The starting design is a 63-residue minibinder modelled against a phosphotransferase family protein from Glaesserella.

Target: MVSKVIYANKTSALLAWLDGQTPSHFSQPLLEKLADQLACLHRFDWQAVRSTTKLTTLNLAERCQFLWQNLPLETQNSLNFTPPFQQISPYQQAICHHDIHLANLVEQDEKLFLIDWEYAAISDPALELALLFHNNPLSAEQKAFFLARYFAKSGFDPTACVAKMVEYQPEIEKLNRLWFRLSHFFDTIFQT

Starting design: MRKRTFELPKGYRAVVYSDDDDDDDDFFDDDDGSVYYVELYLPDGDSISIVLSFAFLDLFRFR

Co-folded model of the target and the binder:
Amino acid sequence: MVSKVIYANKTSALLAWLDGQTPSHFSQPLLEKLADQLACLHRFDWQAVRSTTKLTTLNLAERCQFLWQNLPLETQNSLNFTPPFQQISPYQQAICHHDIHLANLVEQDEKLFLIDWEYAAISDPALELALLFHNNPLSAEQKAFFLARYFAKSGFDPTACVAKMVEYQPEIEKLNRLWFRLSHFFDTIFQT
Amino acid sequence: MRKRTFELPKGYRAVVYSDDDDDDDDFFDDDDGSVYYVELYLPDGDSISIVLSFAFLDLFRFR
């Protein structure tokens, strides 16, 4: 029997070490585990353990401003929006991952592992949920199932959180367009 | 595999596992691209399973 080849990619090495696998789609069992994990993460009292964490606070408007100012002038002028970006007061603060998609999930033995925390920060759980729903192909039924389980586990107020998710949505759309334009700009430059 | 438990304030704790690269001098080492499995425990026993590279250990500062 030939031993598995260990790749230099950290994700591939992790999968071999954990004997786990990245899920291929959002099944109902996966949504259950993810809702439970996010509810647990967002209940983690980061202020009680502040001396043991160095996470910064994310402000969505400031993040959009940072991305916008790093675009070339012509790209800035081609967008149908400009600064200032809308400040949205968080309804809650928690540790948030901010980059949840199938490639950042690993399943092993009924456990779900969240990987690739490079965008993690202290921010609003409503922003995390809005990003999750914006960036992943979930049906309305899947979103409703996920939220029902998330709120049952976390104990957060569904009405307040969902209202805040709606406030974030237009700014998330700007964030994604800004990120897409920045990535496209760099790809175009390096292809010449 | 190497394991360390960190007791945190107010009944929180973290159990950190490193990959199998054997650096005997320090559990946290930035010279080999190590990855760390972390189980974060809430006081009620619920937990979160996360994986961190060395570059992101400061997010949680277990040292």

The binder's fourth strand pairs with the target's backbone at Leu114, with binder Ile48, Ile50, Val51 and Leu52 against largely hydrophobic surface. Nearby, binder Asp44 and Asp46 meet positive charges, while other strands and loops reach the target's Trp17, Phe44 and Val49. All structures and binding changes here are computed, and none has been confirmed by measurement. Each candidate carries mutations in the binder and is compared with the parent, the best design so far.

Is the predicted effect of aspartate 46 to phenylalanine, with phenylalanine 56 to lysine, positive, negative or null? Strongly negative, and the candidate finds no reliable pose. Binder Asp46 forms salt bridges with target Arg43 and Lys153, which phenylalanine cannot replace, and the second mutation removes a ring that rests on target Glu118. Either loss could matter.

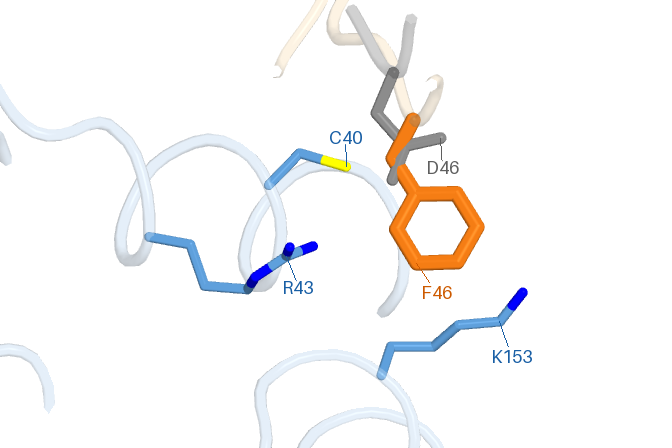
Aspartate 46 to phenylalanine near target Cys40, Arg43 and Lys153, with the old side chain gray, the new one orange and target residues blue. The close-ups each come from a single predicted structure, whose polar contacts are dashed; the text goes by what most predictions agree on, which may be fewer bonds.

Is a candidate with leucine 8 to threonine and valine 51 to threonine a stronger or weaker binder in the model? Much weaker, with no dependable placement. In the parent, Leu8 touches target Val49, and Val51 sits against target Leu14, Phe113 and Ile115. Both mutations put a hydroxyl into a greasy contact, a plausible cost, though their shares cannot be separated.

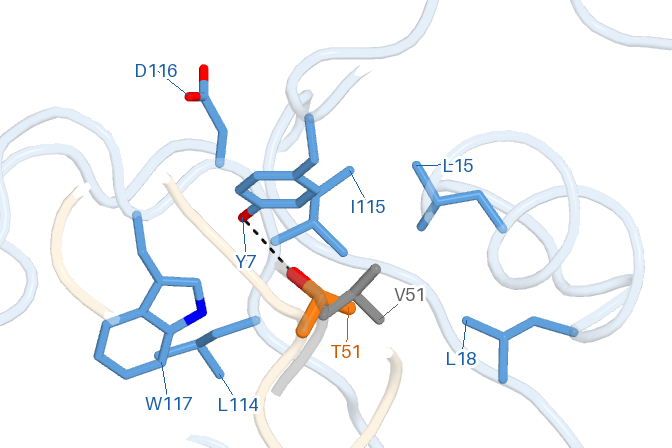
Valine 51 to threonine among target residues including Leu18, Leu114 and Ile115.

Is the candidate with aspartate 46 to proline predicted to be worse at binding? Yes, far worse, and its position on the target is uncertain. This mutation alone removes the charge that pairs with target Arg43 and Lys153. Proline also restricts the backbone of the fourth strand, so charge, shape or both may be responsible.

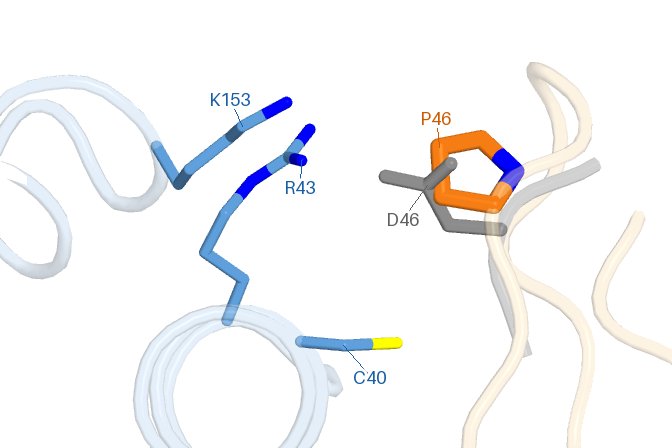
Aspartate 46 to proline beside target Cys40, Arg43 and Lys153.

With leucine 8 to proline and lysine 10 to asparagine, would the modelled binder hold on more firmly? No, less firmly. The parent's Leu8 and Lys10 lie against target Val49 and Ala48, and their shorter replacements only graze that helix. Binder Tyr37 gains contact with target Leu18, apparently too little to compensate.

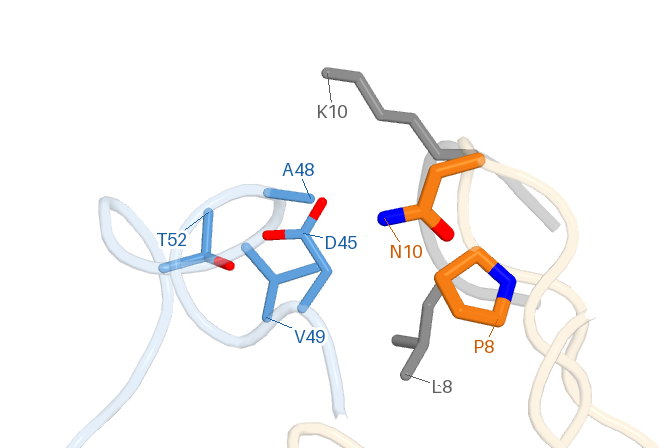
Leucine 8 to proline and lysine 10 to asparagine near target Asp45, Ala48 and Val49.

Might leucine 59 to lysine be expected to make binding poorer? No, binding should be similar, and the parent stays. The lysine keeps the leucine's contact with target Leu55, adds one with target Lys54, and shifts a backbone hydrogen bond from target Thr53 to Lys54. This loop seems able to trade one arrangement for another.

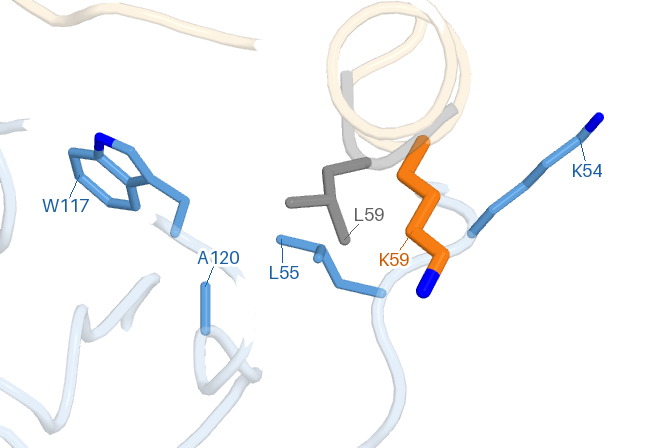
Leucine 59 to lysine with target Lys54, Leu55, Trp117 and Ala120.

Does lysine 10 to asparagine, by itself, weaken or strengthen predicted binding? It weakens it. Lysine's long hydrocarbon stem lies on target Ala48, which asparagine scarcely reaches, so length probably matters here. This mutation could also account for the loss seen when it accompanied Pro8.

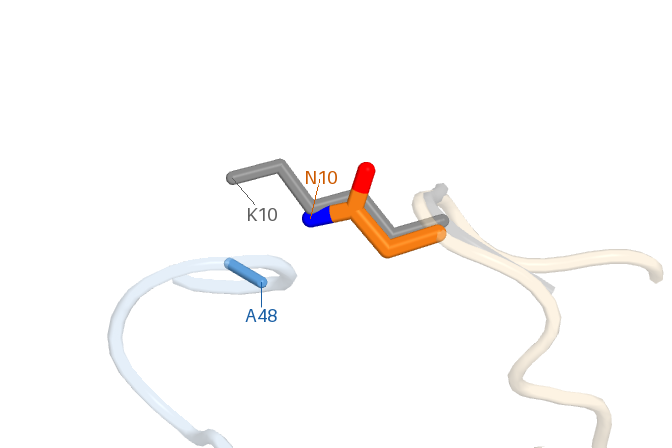
Lysine 10 to asparagine beside target Ala48.

Is the computed effect of leucine 8 to glutamine positive, negative or null? Strongly negative, leaving no trustworthy pose. A polar amide replaces the hydrocarbon that covers target Val49. The candidate with threonine here also lost its pose, while the one with nonpolar proline kept it, suggesting that this site dislikes polar groups.

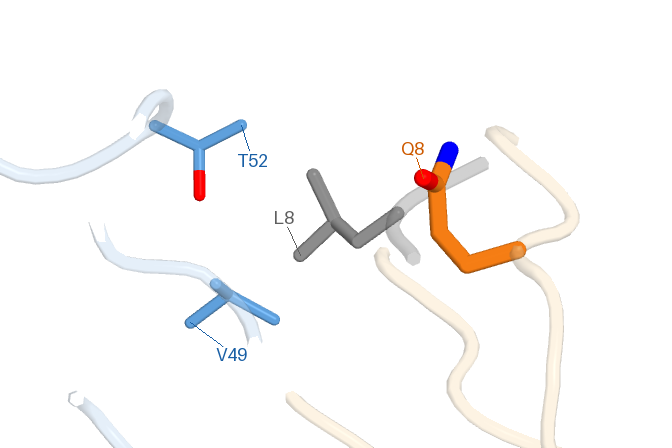
Leucine 8 to glutamine near target Val49 and Thr52, with the candidate laid onto the parent's pose.

Does isoleucine 50 to tyrosine give a stronger or weaker predicted binder? A much weaker one, which the model cannot place with confidence. Binder Ile50 touches target Trp117 from the middle of the paired strand. A large, rigid ring may simply not fit there.

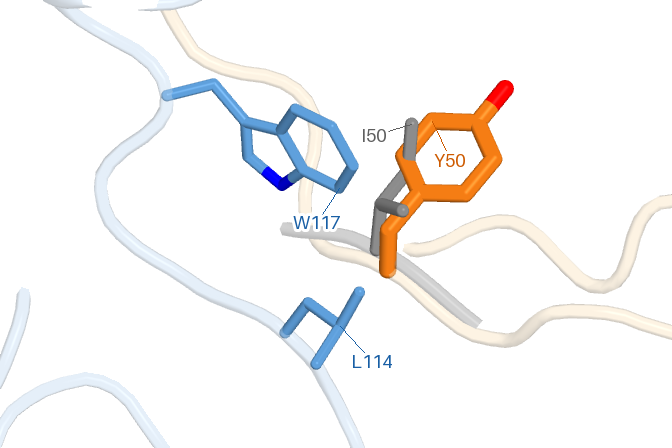
Isoleucine 50 to tyrosine next to target Leu114 and Trp117.

Is the candidate with aspartate 19 to leucine worse at binding in the model? No, it is better, and it becomes the parent. The aspartate, in a binder loop, only brushes target Trp17, whereas leucine settles against it. A hydrocarbon likely suits that aromatic surface better than a carboxylate that prefers water. Binder Ser53 also gains contact with target Lys10.

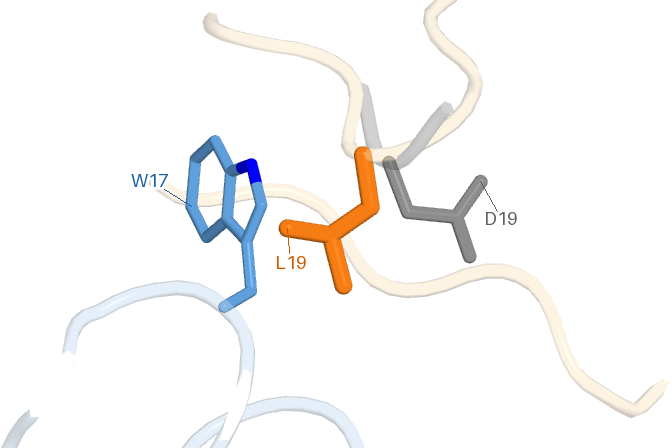
Aspartate 19 to leucine beside target Trp17.

Given aspartate 46 to asparagine and serine 49 to tryptophan, would the binder be expected to grip more firmly? No, less firmly. Binder Trp49 keeps the serine's backbone hydrogen bonds and adds packing against target Gln37 and Lys111. Neutral Asn46, however, touches target Cys40 and has neither of the aspartate's salt bridges. Lost charge fits all three replacements at position 46, although the tryptophan may contribute here.

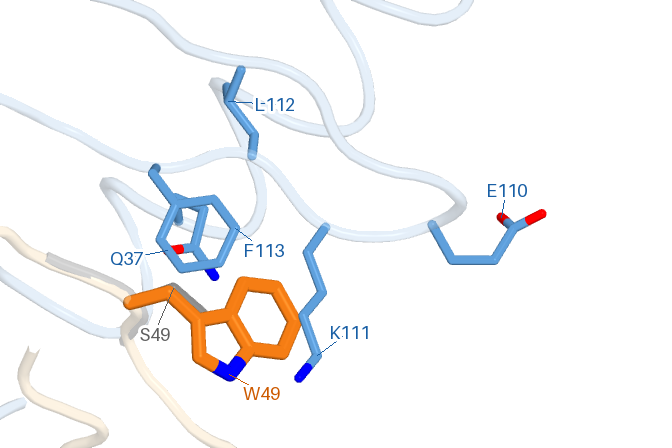
Serine 49 to tryptophan near target Gln37, Lys111, Leu112 and Phe113.

Might methionine 1 to arginine, with tyrosine 17 to phenylalanine, be expected to bind more poorly? Yes, poorer binding is expected. Arginine still lies on target Trp17, as methionine does, but binder Phe17 all but loses the tyrosine's contact with it. Contacts with target Lys10 and a backbone bond to target Lys54 also go, while binder Arg61 gains hydrogen bonds to target Thr52. Neither mutation can be singled out.

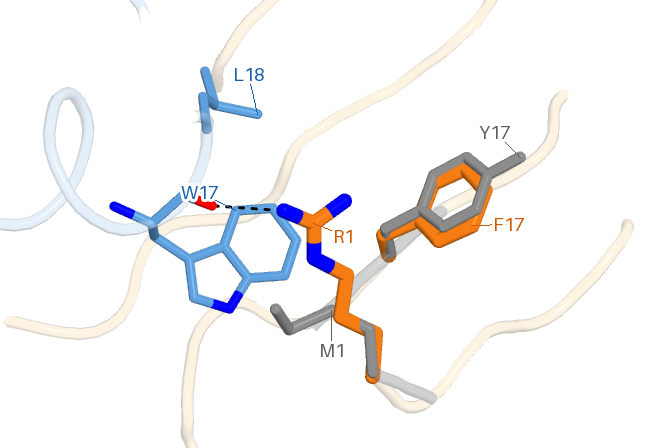
Methionine 1 to arginine and tyrosine 17 to phenylalanine near target Trp17 and Leu18.

Does tyrosine 37 to arginine, with arginine 61 to glycine, weaken or strengthen modelled binding? It strengthens it, and both mutations are carried forward. The contacts do not readily explain why. Binder Arg37 still lies on target Trp17 and Phe113, but exchanges a hydrogen bond to target Lys111 for a nearby like charge, and Gly61 gives up hydrogen bonds to target Ser51 and Thr52. Elsewhere, binder Lys10 gains a salt bridge with target Asp45 and binder Phe56 reaches target Trp117, while some other packing is lost. Glycine may let the tail settle differently.

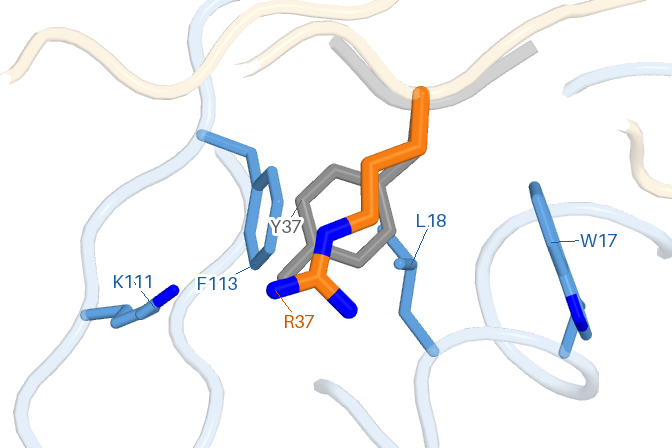
Tyrosine 37 to arginine among target Trp17, Leu18, Lys111 and Phe113.

Is the predicted effect of tyrosine 12 to threonine, with phenylalanine 62 to tyrosine, positive, negative or null? Negative. Binder Tyr12 spans target Phe44, Asp45 and Ala48 and hydrogen bonds to the Asp45 backbone, whereas threonine only skims Phe44. Position 62 hardly meets the target in either form, so losing Tyr12 is the likelier cause.

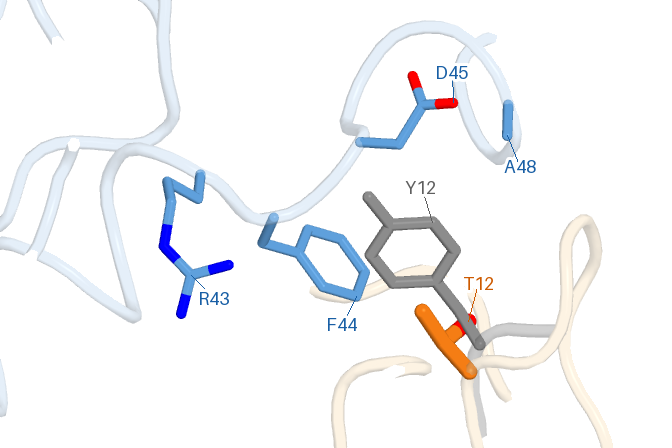
Tyrosine 12 to threonine near target Arg43, Phe44, Asp45 and Ala48.

Is a candidate with leucine 19 to proline and serine 49 to asparagine predicted to be a stronger or weaker binder? Neither, it is about on par, and the parent is kept. Proline, also nonpolar, maintains the contact with target Trp17. Asparagine preserves the serine's contact with target Phe113 and its bonds to target Gln37 and Leu114, which use the binder's backbone and need no particular side chain.

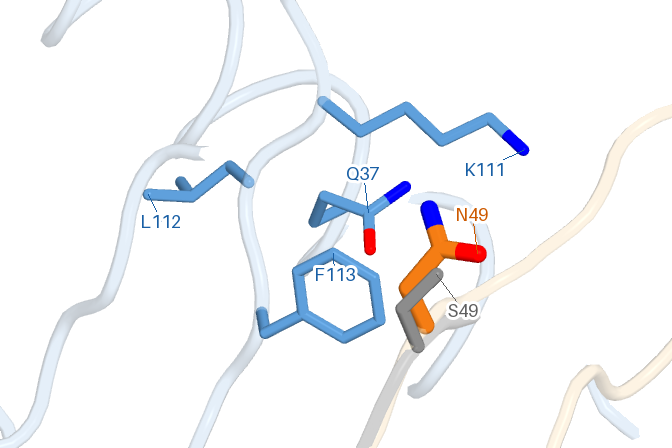
Serine 49 to asparagine with target Gln37, Lys111, Leu112 and Phe113.

Is the candidate with serine 49 to leucine and isoleucine 50 to alanine computed to bind worse? No, better, and it becomes the parent. Binder Leu49 retains the backbone bonds and extends the packing from target Phe113 to Gln37, Lys111 and Leu112. Ala50 still touches target Trp117, consistent with a tight space that accepts alanine or isoleucine but not tyrosine. Binder Lys10 loses its salt bridge and returns to target Ala48. Wider coverage and less crowding could both help, and the credit belongs to the pair.

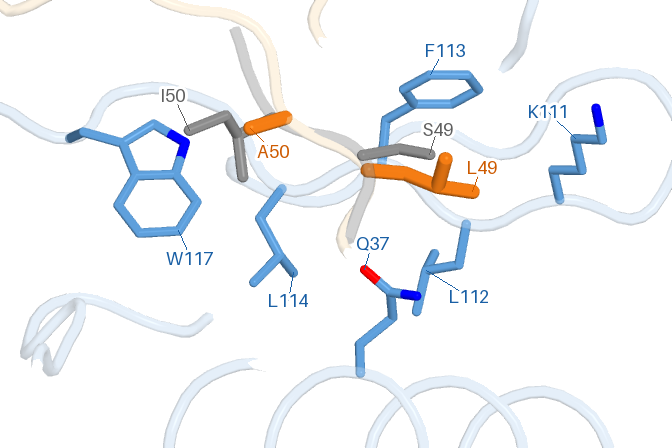
Serine 49 to leucine and isoleucine 50 to alanine near target Gln37, Lys111, Phe113 and Trp117.

With valine 35 to phenylalanine and serine 47 to valine, would the predicted hold be firmer? No, about as firm as before, so neither is kept. Binder Val35 only grazes target Trp17, while phenylalanine reaches target Leu14. Val47 keeps the serine's backbone bond to target Gln37, and binder Leu59 loses contact with target Ile95. A new contact evidently need not bring a net gain.

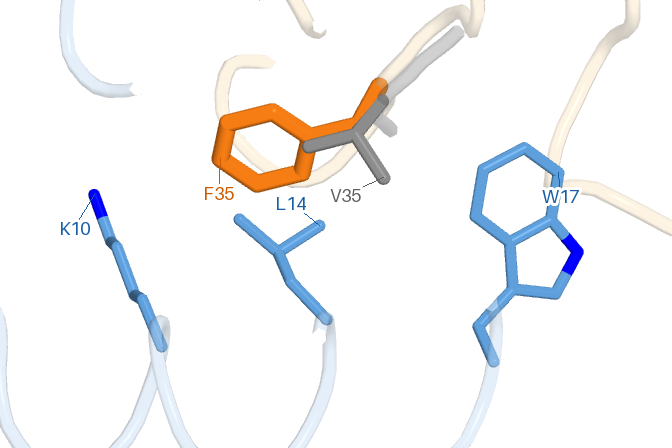
Valine 35 to phenylalanine near target Lys10, Leu14 and Trp17.

The best design carries aspartate 19 to leucine, tyrosine 37 to arginine, serine 49 to leucine, isoleucine 50 to alanine and arginine 61 to glycine. It is predicted to bind far better than the start, with a confidently modelled interface.

Final design: MRKRTFELPKGYRAVVYSLDDDDDDDFFDDDDGSVYRVELYLPDGDSILAVLSFAFLDLFGFR

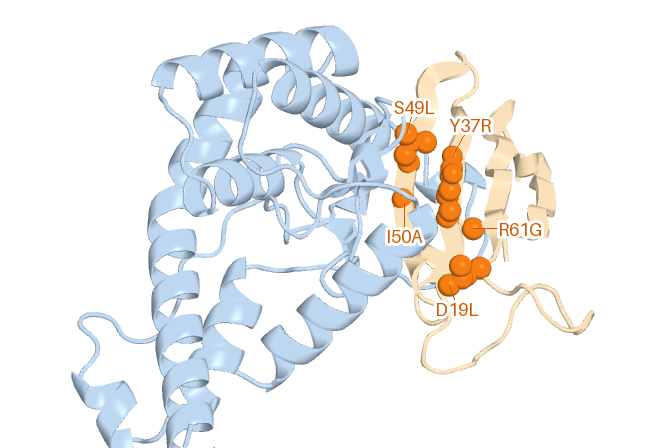
The whole final complex, with the target pale blue, the binder pale orange and side chains that differ from the start as orange spheres.

For this target, the predictions favor a binder strand paired with target Leu114 and dressed in hydrophobic side chains. The best design has Ile48 against target Cys40, Leu41 and Phe44, Leu49 across target Lys111 to Phe113, a small Ala50 against target Trp117, and Val51 against target Leu14, Leu18 and Ile115. Its Leu52, Phe56, Leu59 and Phe60 also gather around target Trp117.

Around that strand, the predictions favor aspartate at binder position 46 for target Arg43 and Lys153, leucine at 8 for target Val49, a long lysine at 10 for target Ala48, and a nonpolar residue at 19 for target Trp17. Tyrosine at 12 probably matters too, and Arg37 and Gly61 are supported only together. They argue against removing the charge at 46, making 8 polar, shortening 10 or putting a bulky ring at 50.